An acidic side chain in an otherwise largely greasy patch gives this site its character: an aspartate on a helix, with a phenylalanine just before it and leucines just after. The target is an antibiotic biosynthesis monooxygenase from bacteria, and the chain shown may be one domain of it. The binder is a nanobody, a single antibody domain that makes contact mainly through three loops, CDR1 to CDR3. Every structure and every change in binding described here was computed; none was measured.

Target sequence: MQLVLLVEFLVRPGFAERFGELVRANARTSIEQEDGCQRFDVLVEPQESRRFILYEIYDDEAAFDLHLHSPHYHSFATAIDGQIEERSIRKLGFYAAPDKRREIDRQSS

Starting binder sequence: EVQLVESGGGVVQPGGSLRLSCVASRITDGSPLMAWYRQTPGNQRDWLATITRLGYTLYADSVKGRFTVSRDNAKNTVYLQMNSLRPEDTALYYCRDMFLGYWGQGTLVTVSS

This is the structural model for those sequences.
Amino acid sequence: MQLVLLVEFLVRPGFAERFGELVRANARTSIEQEDGCQRFDVLVEPQESRRFILYEIYDDEAAFDLHLHSPHYHSFATAIDGQIEERSIRKLGFYAAPDKRREIDRQSS
Amino acid sequence: EVQLVESGGGVVQPGGSLRLSCVASRITDGSPLMAWYRQTPGNQRDWLATITRLGYTLYADSVKGRFTVSRDNAKNTVYLQMNSLRPEDTALYYCRDMFLGYWGQGTLVTVSS
Repeated sequence: MQLVLLVEFLVRPGFAERFGELVRANARTSIEQEDGCQRFDVLVEPQESRRFILYEIYDDEAAFDLHLHSPHYHSFATAIDGQIEERSIRKLGFYAAPDKRREIDRQSS
Repeated sequence: EVQLVESGGGVVQPGGSLRLSCVASRITDGSPLMAWYRQTPGNQRDWLATITRLGYTLYADSVKGRFTVSRDNAKNTVYLQMNSLRPEDTALYYCRDMFLGYWGQGTLVTVSS
């Protein structure tokens, strides 16, 4: 089963722009280099620019494990050390995941 | 709350070995990412090694080949085997749940003749 993560960060004052650069680089590299990382959205709260939410999808727990072993994750984790006021993580699985393109294909068949 | 308790520190002669343990409470499936750090007086904590839940490891160059991190997920325990110890390895050693950000309180290692 695919593993879904919702990861939330509240970064310290003055660090949001740097965090955005770091997390975007980690997200981009993860998508480009990890066959098992299927999605990595970086979201920001409209009324609190220090609060980021990451929506990540991995093929399974082994794929997530390899992500955590990667050099780009290690670089990200090191660079944000000491800069995070609040952090939370929820591990989820899909109950249902309709996809507009897939639903159109299903109806055509 | 997750609590991390390190143990196994002590006094050892140069060239000796020690095995540190870190027991985590209230983790049901083992933490996704655990690490060891050390700290000398007046300095920041230095990263030494990480280990993923499935056993992938990464080491700092300063300890590669001398230190080995391992884990037993059934016991919620992470280990640091330290070989060929040198006086400069004298430090307070911490385990950390890097995924959730928790720190242990540390265990002291002294390498002295």

Residues are numbered sequentially along each chain. The aspartate is the target's D65. Around it lie F64, L66, L68 and Y73, with I89 on a neighboring strand. H69 and H74 add polar, aromatic surface, and charge comes from E61, D81, R87 and K91. In the starting model, the binder's CDR2 (T52 to L58) covered D65 and H69. L33 in CDR1 and F99 in CDR3 met the greasy patch, and R96 in CDR3 paired with D81.

## Positions 58 and 99

The first variant carried two mutations, L to R at position 58 in CDR2 and F to Y at position 99 in CDR3. L58 had rested on the target's H74, while F99 sat among F64, L68 and I89. Against the starting design, the pair was predicted to leave a far better binder, and it was carried forward. R58 now hydrogen-bonded to the backbone of H69 and lay against P71. Y99 kept its greasy neighbors, added Y73, and made a backbone hydrogen bond to R87. The binder's M98 also gained contact with H74 and A77. Added polar contacts probably helped, but the two mutations were not separated.

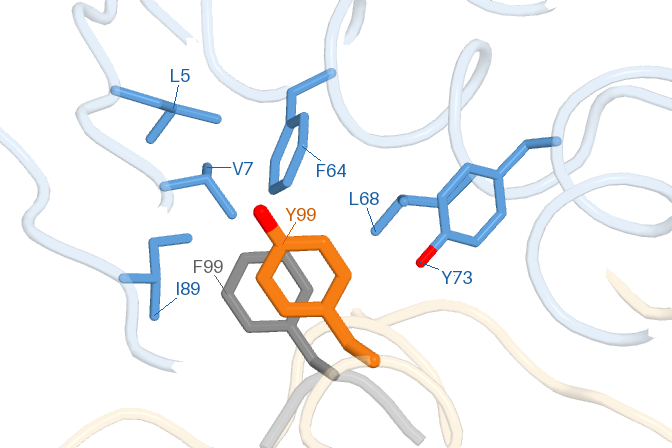
With the old side chain in gray, the new one in orange and the target in blue, F to Y at position 99 is shown beside L5, V7, F64, L68, Y73 and I89. In every panel, a dashed line is a polar contact in that particular model; the discussion ignores those that don't recur across predictions.

## Positions 53 and 56

The next variant combined R to I at position 53 with Y to F at position 56, both in CDR2. R53 had formed a salt bridge with the target's E61 and a backbone hydrogen bond to D65, though it also sat near the like charge of K91. Y56 had touched L66 and H69. With both mutations present, the binder's predicted hold on the target loosened severely, so the best design so far stayed in place. The model no longer placed the binder dependably. Isoleucine cannot pair with E61, which may explain much of the loss, but the share due to F56 is unknown.

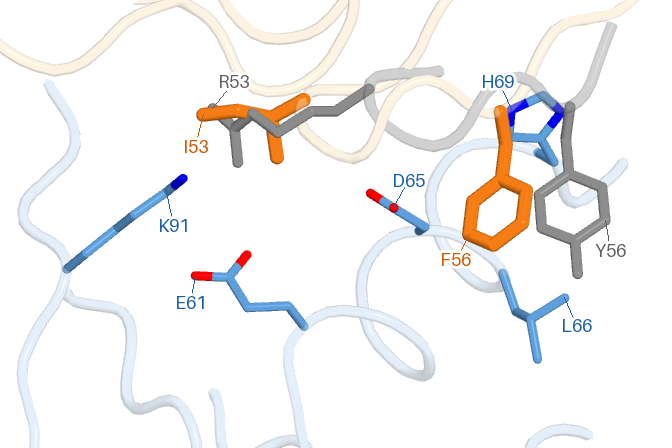
R to I at position 53 and Y to F at position 56, with target residues E61, D65, L66, H69 and K91.

## Position 100

L to D at position 100 changed a CDR3 residue at the edge of the interface, where L100 only grazed the target's R87 and I89. The verdict for this variant was an equivalent binder, by prediction, and it was not carried forward. D100 still grazed R87, and M98 lost its contact with H74. The new acid near a basic residue brought no clear gain, probably because the side chain had so little contact with the target.

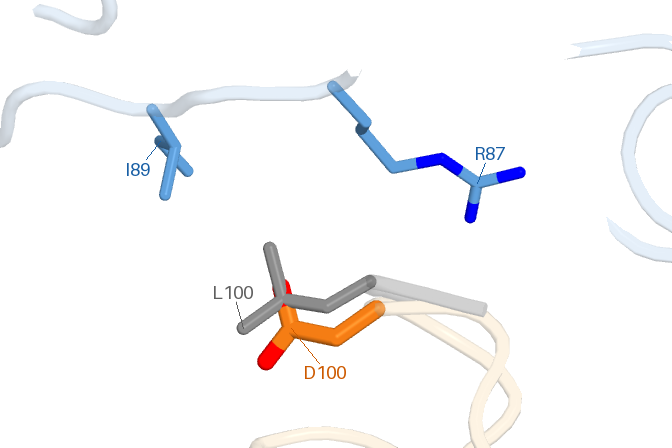
L to D at position 100, with target residues R87 and I89.

## Y at position 58

R to Y at position 58 replaced the CDR2 arginine that hydrogen-bonded to the backbone of H69 and lay against H69 and P71. With this mutation made, binding was expected to be much poorer, and the best design so far was kept. No reliable placement emerged, so there were no new contacts to read. The rigid, bulky ring of tyrosine may have fitted poorly where a flexible arginine had been accommodated.

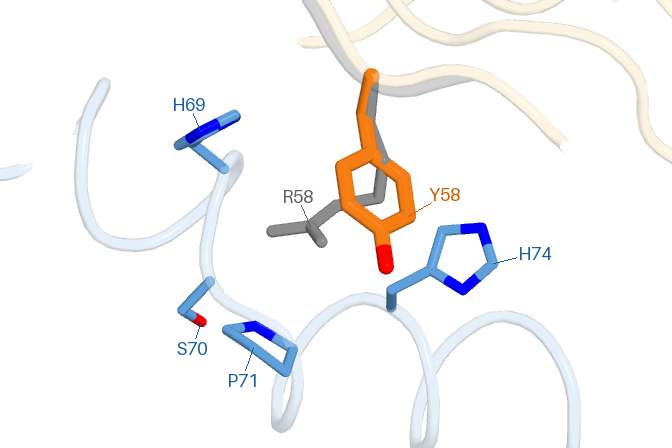
R to Y at position 58, laid onto the earlier design's pose, with target residues H69, S70, P71 and H74.

## V at position 99

Y to V at position 99 trimmed the CDR3 side chain that sat among F64, L68, Y73 and I89, and whose backbone hydrogen-bonded to R87. Judged against the best design so far, the mutation was predicted to confer no real change in binding, and it was not adopted. V99 kept L68, I89 and the backbone bond but gave up F64 and Y73, and M98 lost H74 and A77. Valine is smaller but still greasy, which probably preserved enough of the fit.

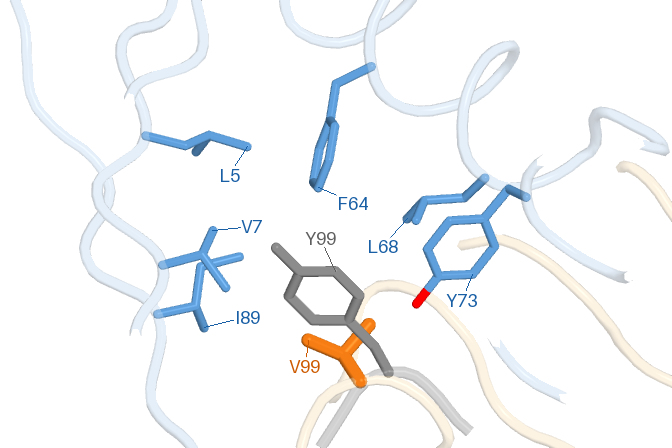
Y to V at position 99, with target residues L5, V7, F64, L68, Y73 and I89.

## S at position 52

T to S at position 52 removed a single methyl group in CDR2. T52 had hydrogen-bonded to D65 and touched D65, L68 and H69. Against the best design so far, this variant was predicted to be a far poorer binder, and it was set aside. The computed complex lost its dependable arrangement. Serine keeps the hydroxyl, so the missing methyl is the likely culprit, though so large an effect from so small a change is not fully explained.

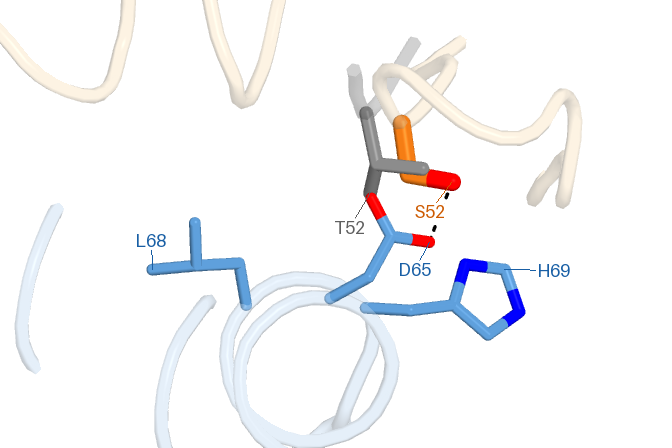
T to S at position 52, with target residues D65, L68 and H69.

## K at position 52

T to K at position 52 went the other way, putting a long, positively charged side chain where the compact T52 had met D65, L68 and H69. The binder's hold was again predicted to loosen greatly, and the best design so far was unchanged. As with serine, no trustworthy placement resulted. Attraction to D65 might have been expected to help, but lysine was probably too large for the space threonine had filled.

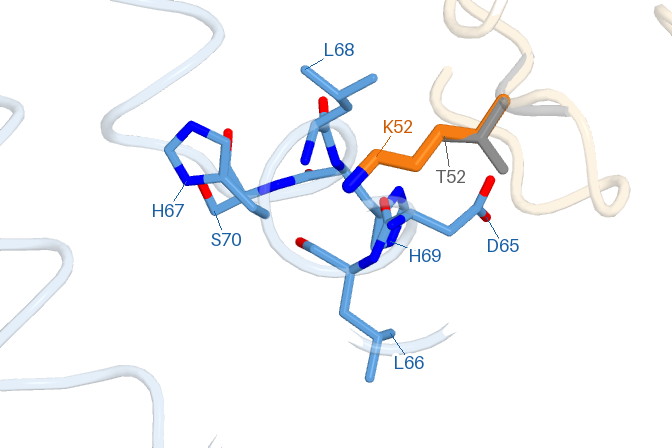
T to K at position 52, laid onto the earlier design's pose, with target residues D65, L66, H67, L68, H69 and S70.

## Position 96

R to K at position 96 exchanged one positive side chain for another in CDR3. R96 had formed a salt bridge with the target's D81 while sitting near the like charge of R87. The verdict was an improved binder, by prediction, and K96 was carried forward. The salt bridge to D81 remained, while the close approach to R87 was gone. Relief from that repulsion is a plausible reason for the gain.

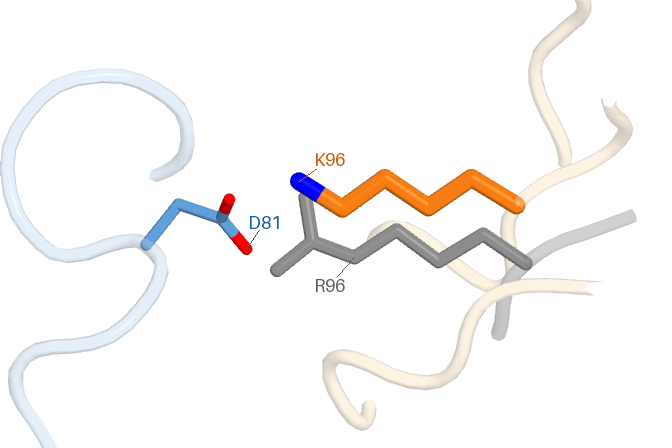
R to K at position 96, with target residue D81.

## D at position 99

Y to D at position 99 placed an acid where Y99 had touched F64, L68, Y73 and I89 and made its backbone hydrogen bond to R87. With this mutation, binding was likely to be much poorer, according to the prediction, and the best design so far stood. The model gave no settled interface. A negative charge is costly to bury against greasy side chains, and the nearby R87 evidently did not make up for it.

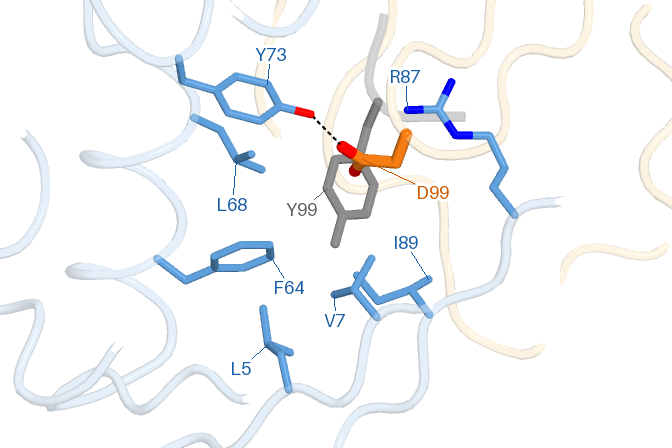
Y to D at position 99, with target residues L5, V7, F64, L68, Y73, R87 and I89.

## Position 98

M to Q at position 98 altered the CDR3 residue that rested on H74 and A77. Judged against the best design so far, it was predicted to confer weaker binding, and it was not kept. Q98 made only glancing contact with A77, T78 and R87. Glutamine is similar in length but polar, so it probably gained less from this surface than methionine had.

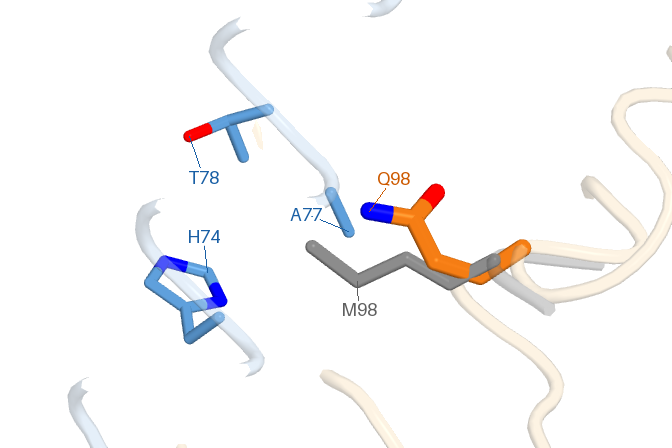
M to Q at position 98, with target residues H74, A77 and T78.

## Position 33

L to F at position 33 enlarged a CDR1 side chain that touched L68 and Y73. The variant was predicted to be a far poorer binder than the best design so far, which remained in place. F33 still met L68 and Y73, but M98 lost A77. The contacts do not account for so large a drop; the bulkier ring may have crowded its surroundings.

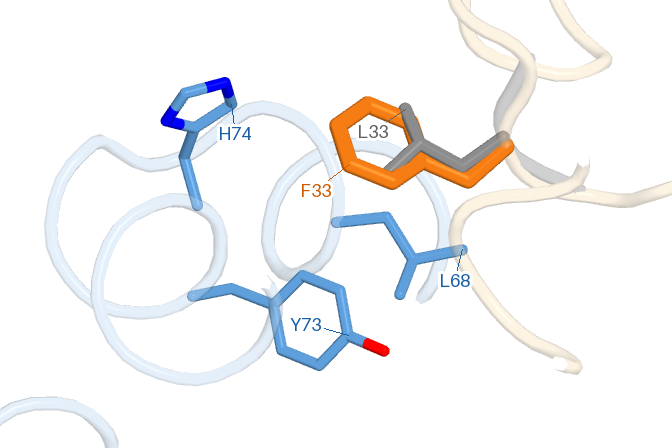
L to F at position 33, with target residues L68, Y73 and H74.

## S at position 99

Y to S at position 99 put a small, polar side chain in place of the tyrosine that touched F64, L68, Y73 and I89. The binder's hold was predicted to loosen markedly, and the mutation was dropped. S99 merely brushed R87 and I89. M98 gained a backbone hydrogen bond to R87 but lost A77. Serine probably offered too little greasy surface to fill the site.

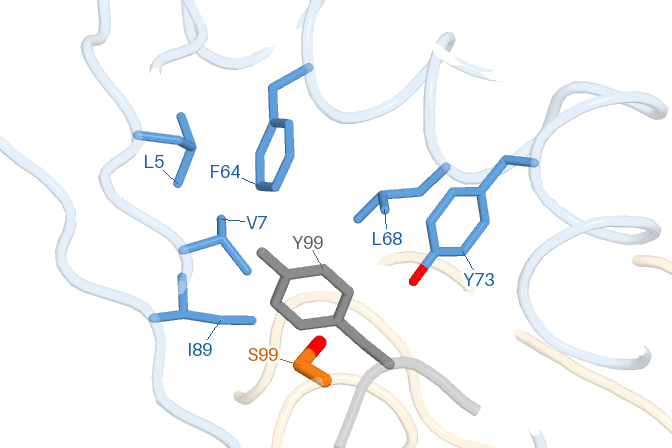
Y to S at position 99, with target residues L5, V7, F64, L68, Y73 and I89.

## N at position 58

R to N at position 58 shortened the side chain that hydrogen-bonded to the backbone of H69 and lay against P71. The predicted verdict was an equivalent binder, and R58 was retained. N58 kept the bond to the backbone of H69, formed another hydrogen bond to that residue, and lost P71. The preserved polar contact probably offset the loss of size and charge.

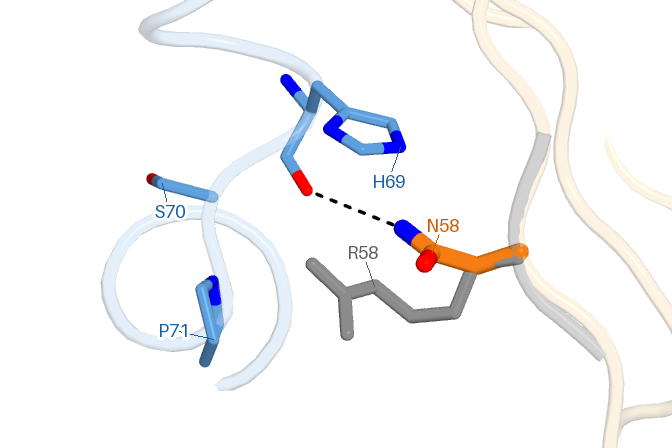
R to N at position 58, with target residues H69, S70 and P71.

## Position 54

L to A at position 54 cut back a CDR2 side chain that touched A62 and D65, while its backbone hydrogen-bonded to D65. With the mutation made, binding was expected to be comparable, and L54 stayed. A54 kept the backbone bond and its contact with D65 but no longer reached A62. The backbone bond, which does not depend on the side chain, may matter more here.

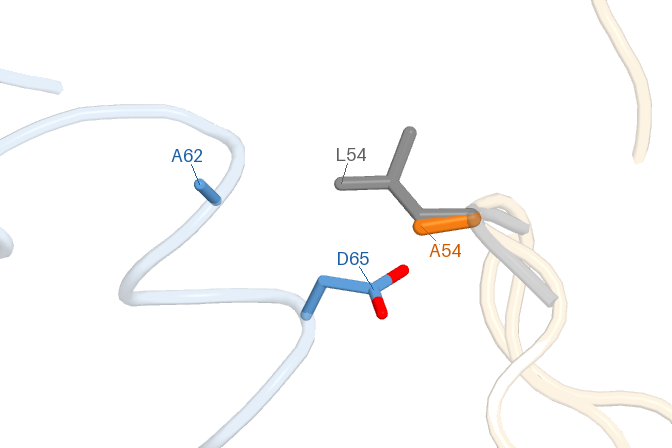
L to A at position 54, with target residues A62 and D65.

## Positions 56 and 98

This variant paired Y to R at position 56 with M to N at position 98. Y56 had touched L66 and H69, and M98 had rested on H74 and A77. Judged against the best design so far, the pair was predicted to confer weaker binding, and it was not carried forward. R56 gained a salt bridge with D65 and kept L66 and H69. N98 only skimmed Y73, and R58 lost P71. The lost greasy contact at position 98 may have outweighed the new salt bridge, but the mutations were not tested apart.

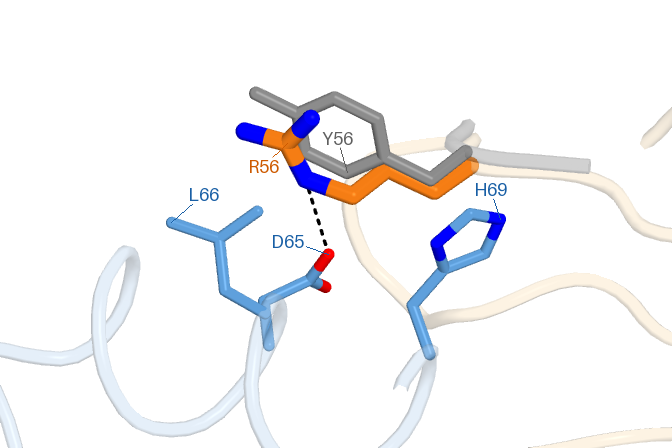
Y to R at position 56, with target residues D65, L66 and H69.

## Position 29

D to Q at position 29 changed a CDR1 residue that had no steady contact with the target. The variant was predicted to bind about as well as the best design so far, which was kept. Q29 just reached K91. With so little contact before or after, a small effect is unsurprising.

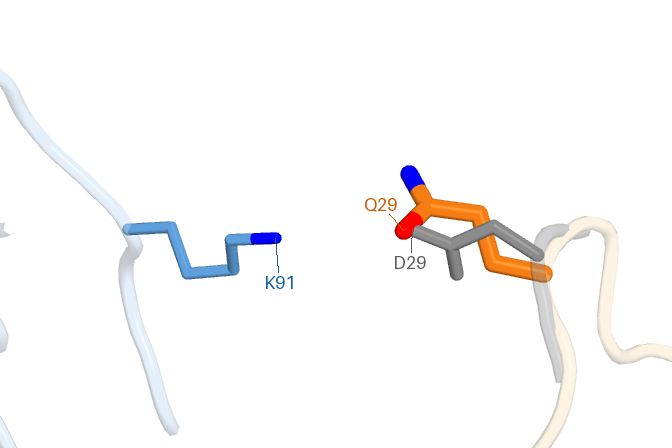
D to Q at position 29, with target residue K91.

## L at position 56

Y to L at position 56 replaced the CDR2 tyrosine that touched L66 and H69 with a smaller, wholly greasy side chain. The binder's hold was predicted to tighten, and L56 was carried forward. It touched the same two residues, so the contacts alone do not explain the gain. Leucine's greasy character may simply suit L66.

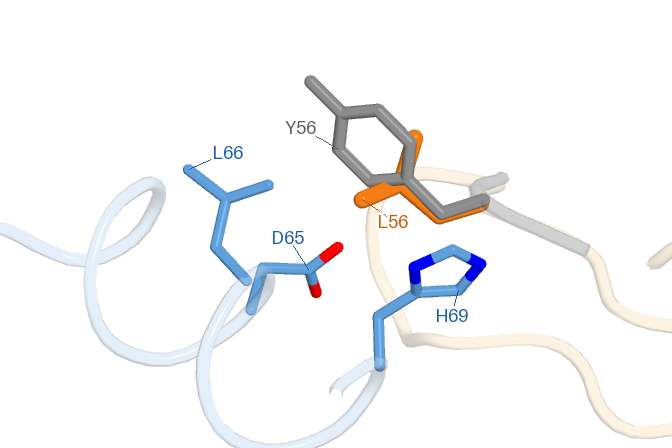
Y to L at position 56, with target residues D65, L66 and H69.

## The final design

The last variant was the best overall. It differed from the start by L to R at position 58, F to Y at position 99, R to K at position 96 and Y to L at position 56, and was predicted to bind far better than the starting design.

Final binder sequence: EVQLVESGGGVVQPGGSLRLSCVASRITDGSPLMAWYRQTPGNQRDWLATITRLGLTRYADSVKGRFTVSRDNAKNTVYLQMNSLRPEDTALYYCKDMYLGYWGQGTLVTVSS

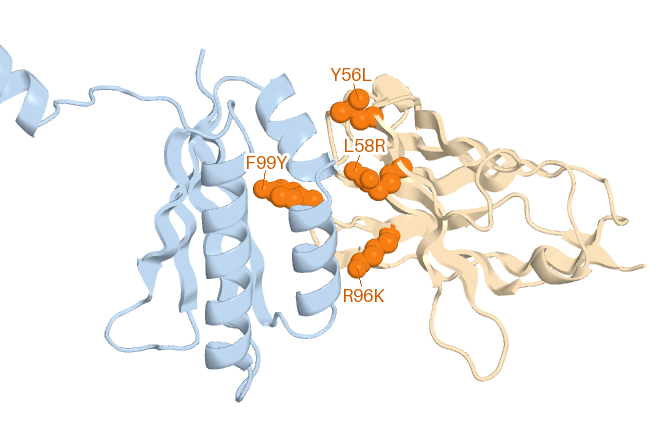
The whole final complex, with the target in pale blue, the binder in pale orange and the side chains that differ from the start as orange spheres.

## What this target wants from a binder

The predictions favor a compact threonine at position 52, against D65, L68 and H69; both a smaller and a larger replacement fared far worse. Position 99 needs a greasy or aromatic side chain facing F64, L68 and I89. Tyrosine and valine served about equally, while aspartate and serine did not. Leucine is favored over phenylalanine at position 33, and methionine over glutamine at position 98.

Charge helps where it has a partner. Lysine at position 96 pairs with D81 and was preferred to arginine, which sat close to R87. Arginine at position 53 pairs with E61 and is probably worth keeping, though it was replaced only alongside position 56. At position 58, arginine or asparagine can hydrogen-bond to the backbone of H69, while tyrosine is best avoided. Leucine is favored at position 56, beside L66 and H69.

Positions 29, 54 and 100 tolerated the one change tried at each, so they leave some room for other needs. The main things to avoid are acidic or small polar side chains in the greasy patch, and bulk where the fit is already close.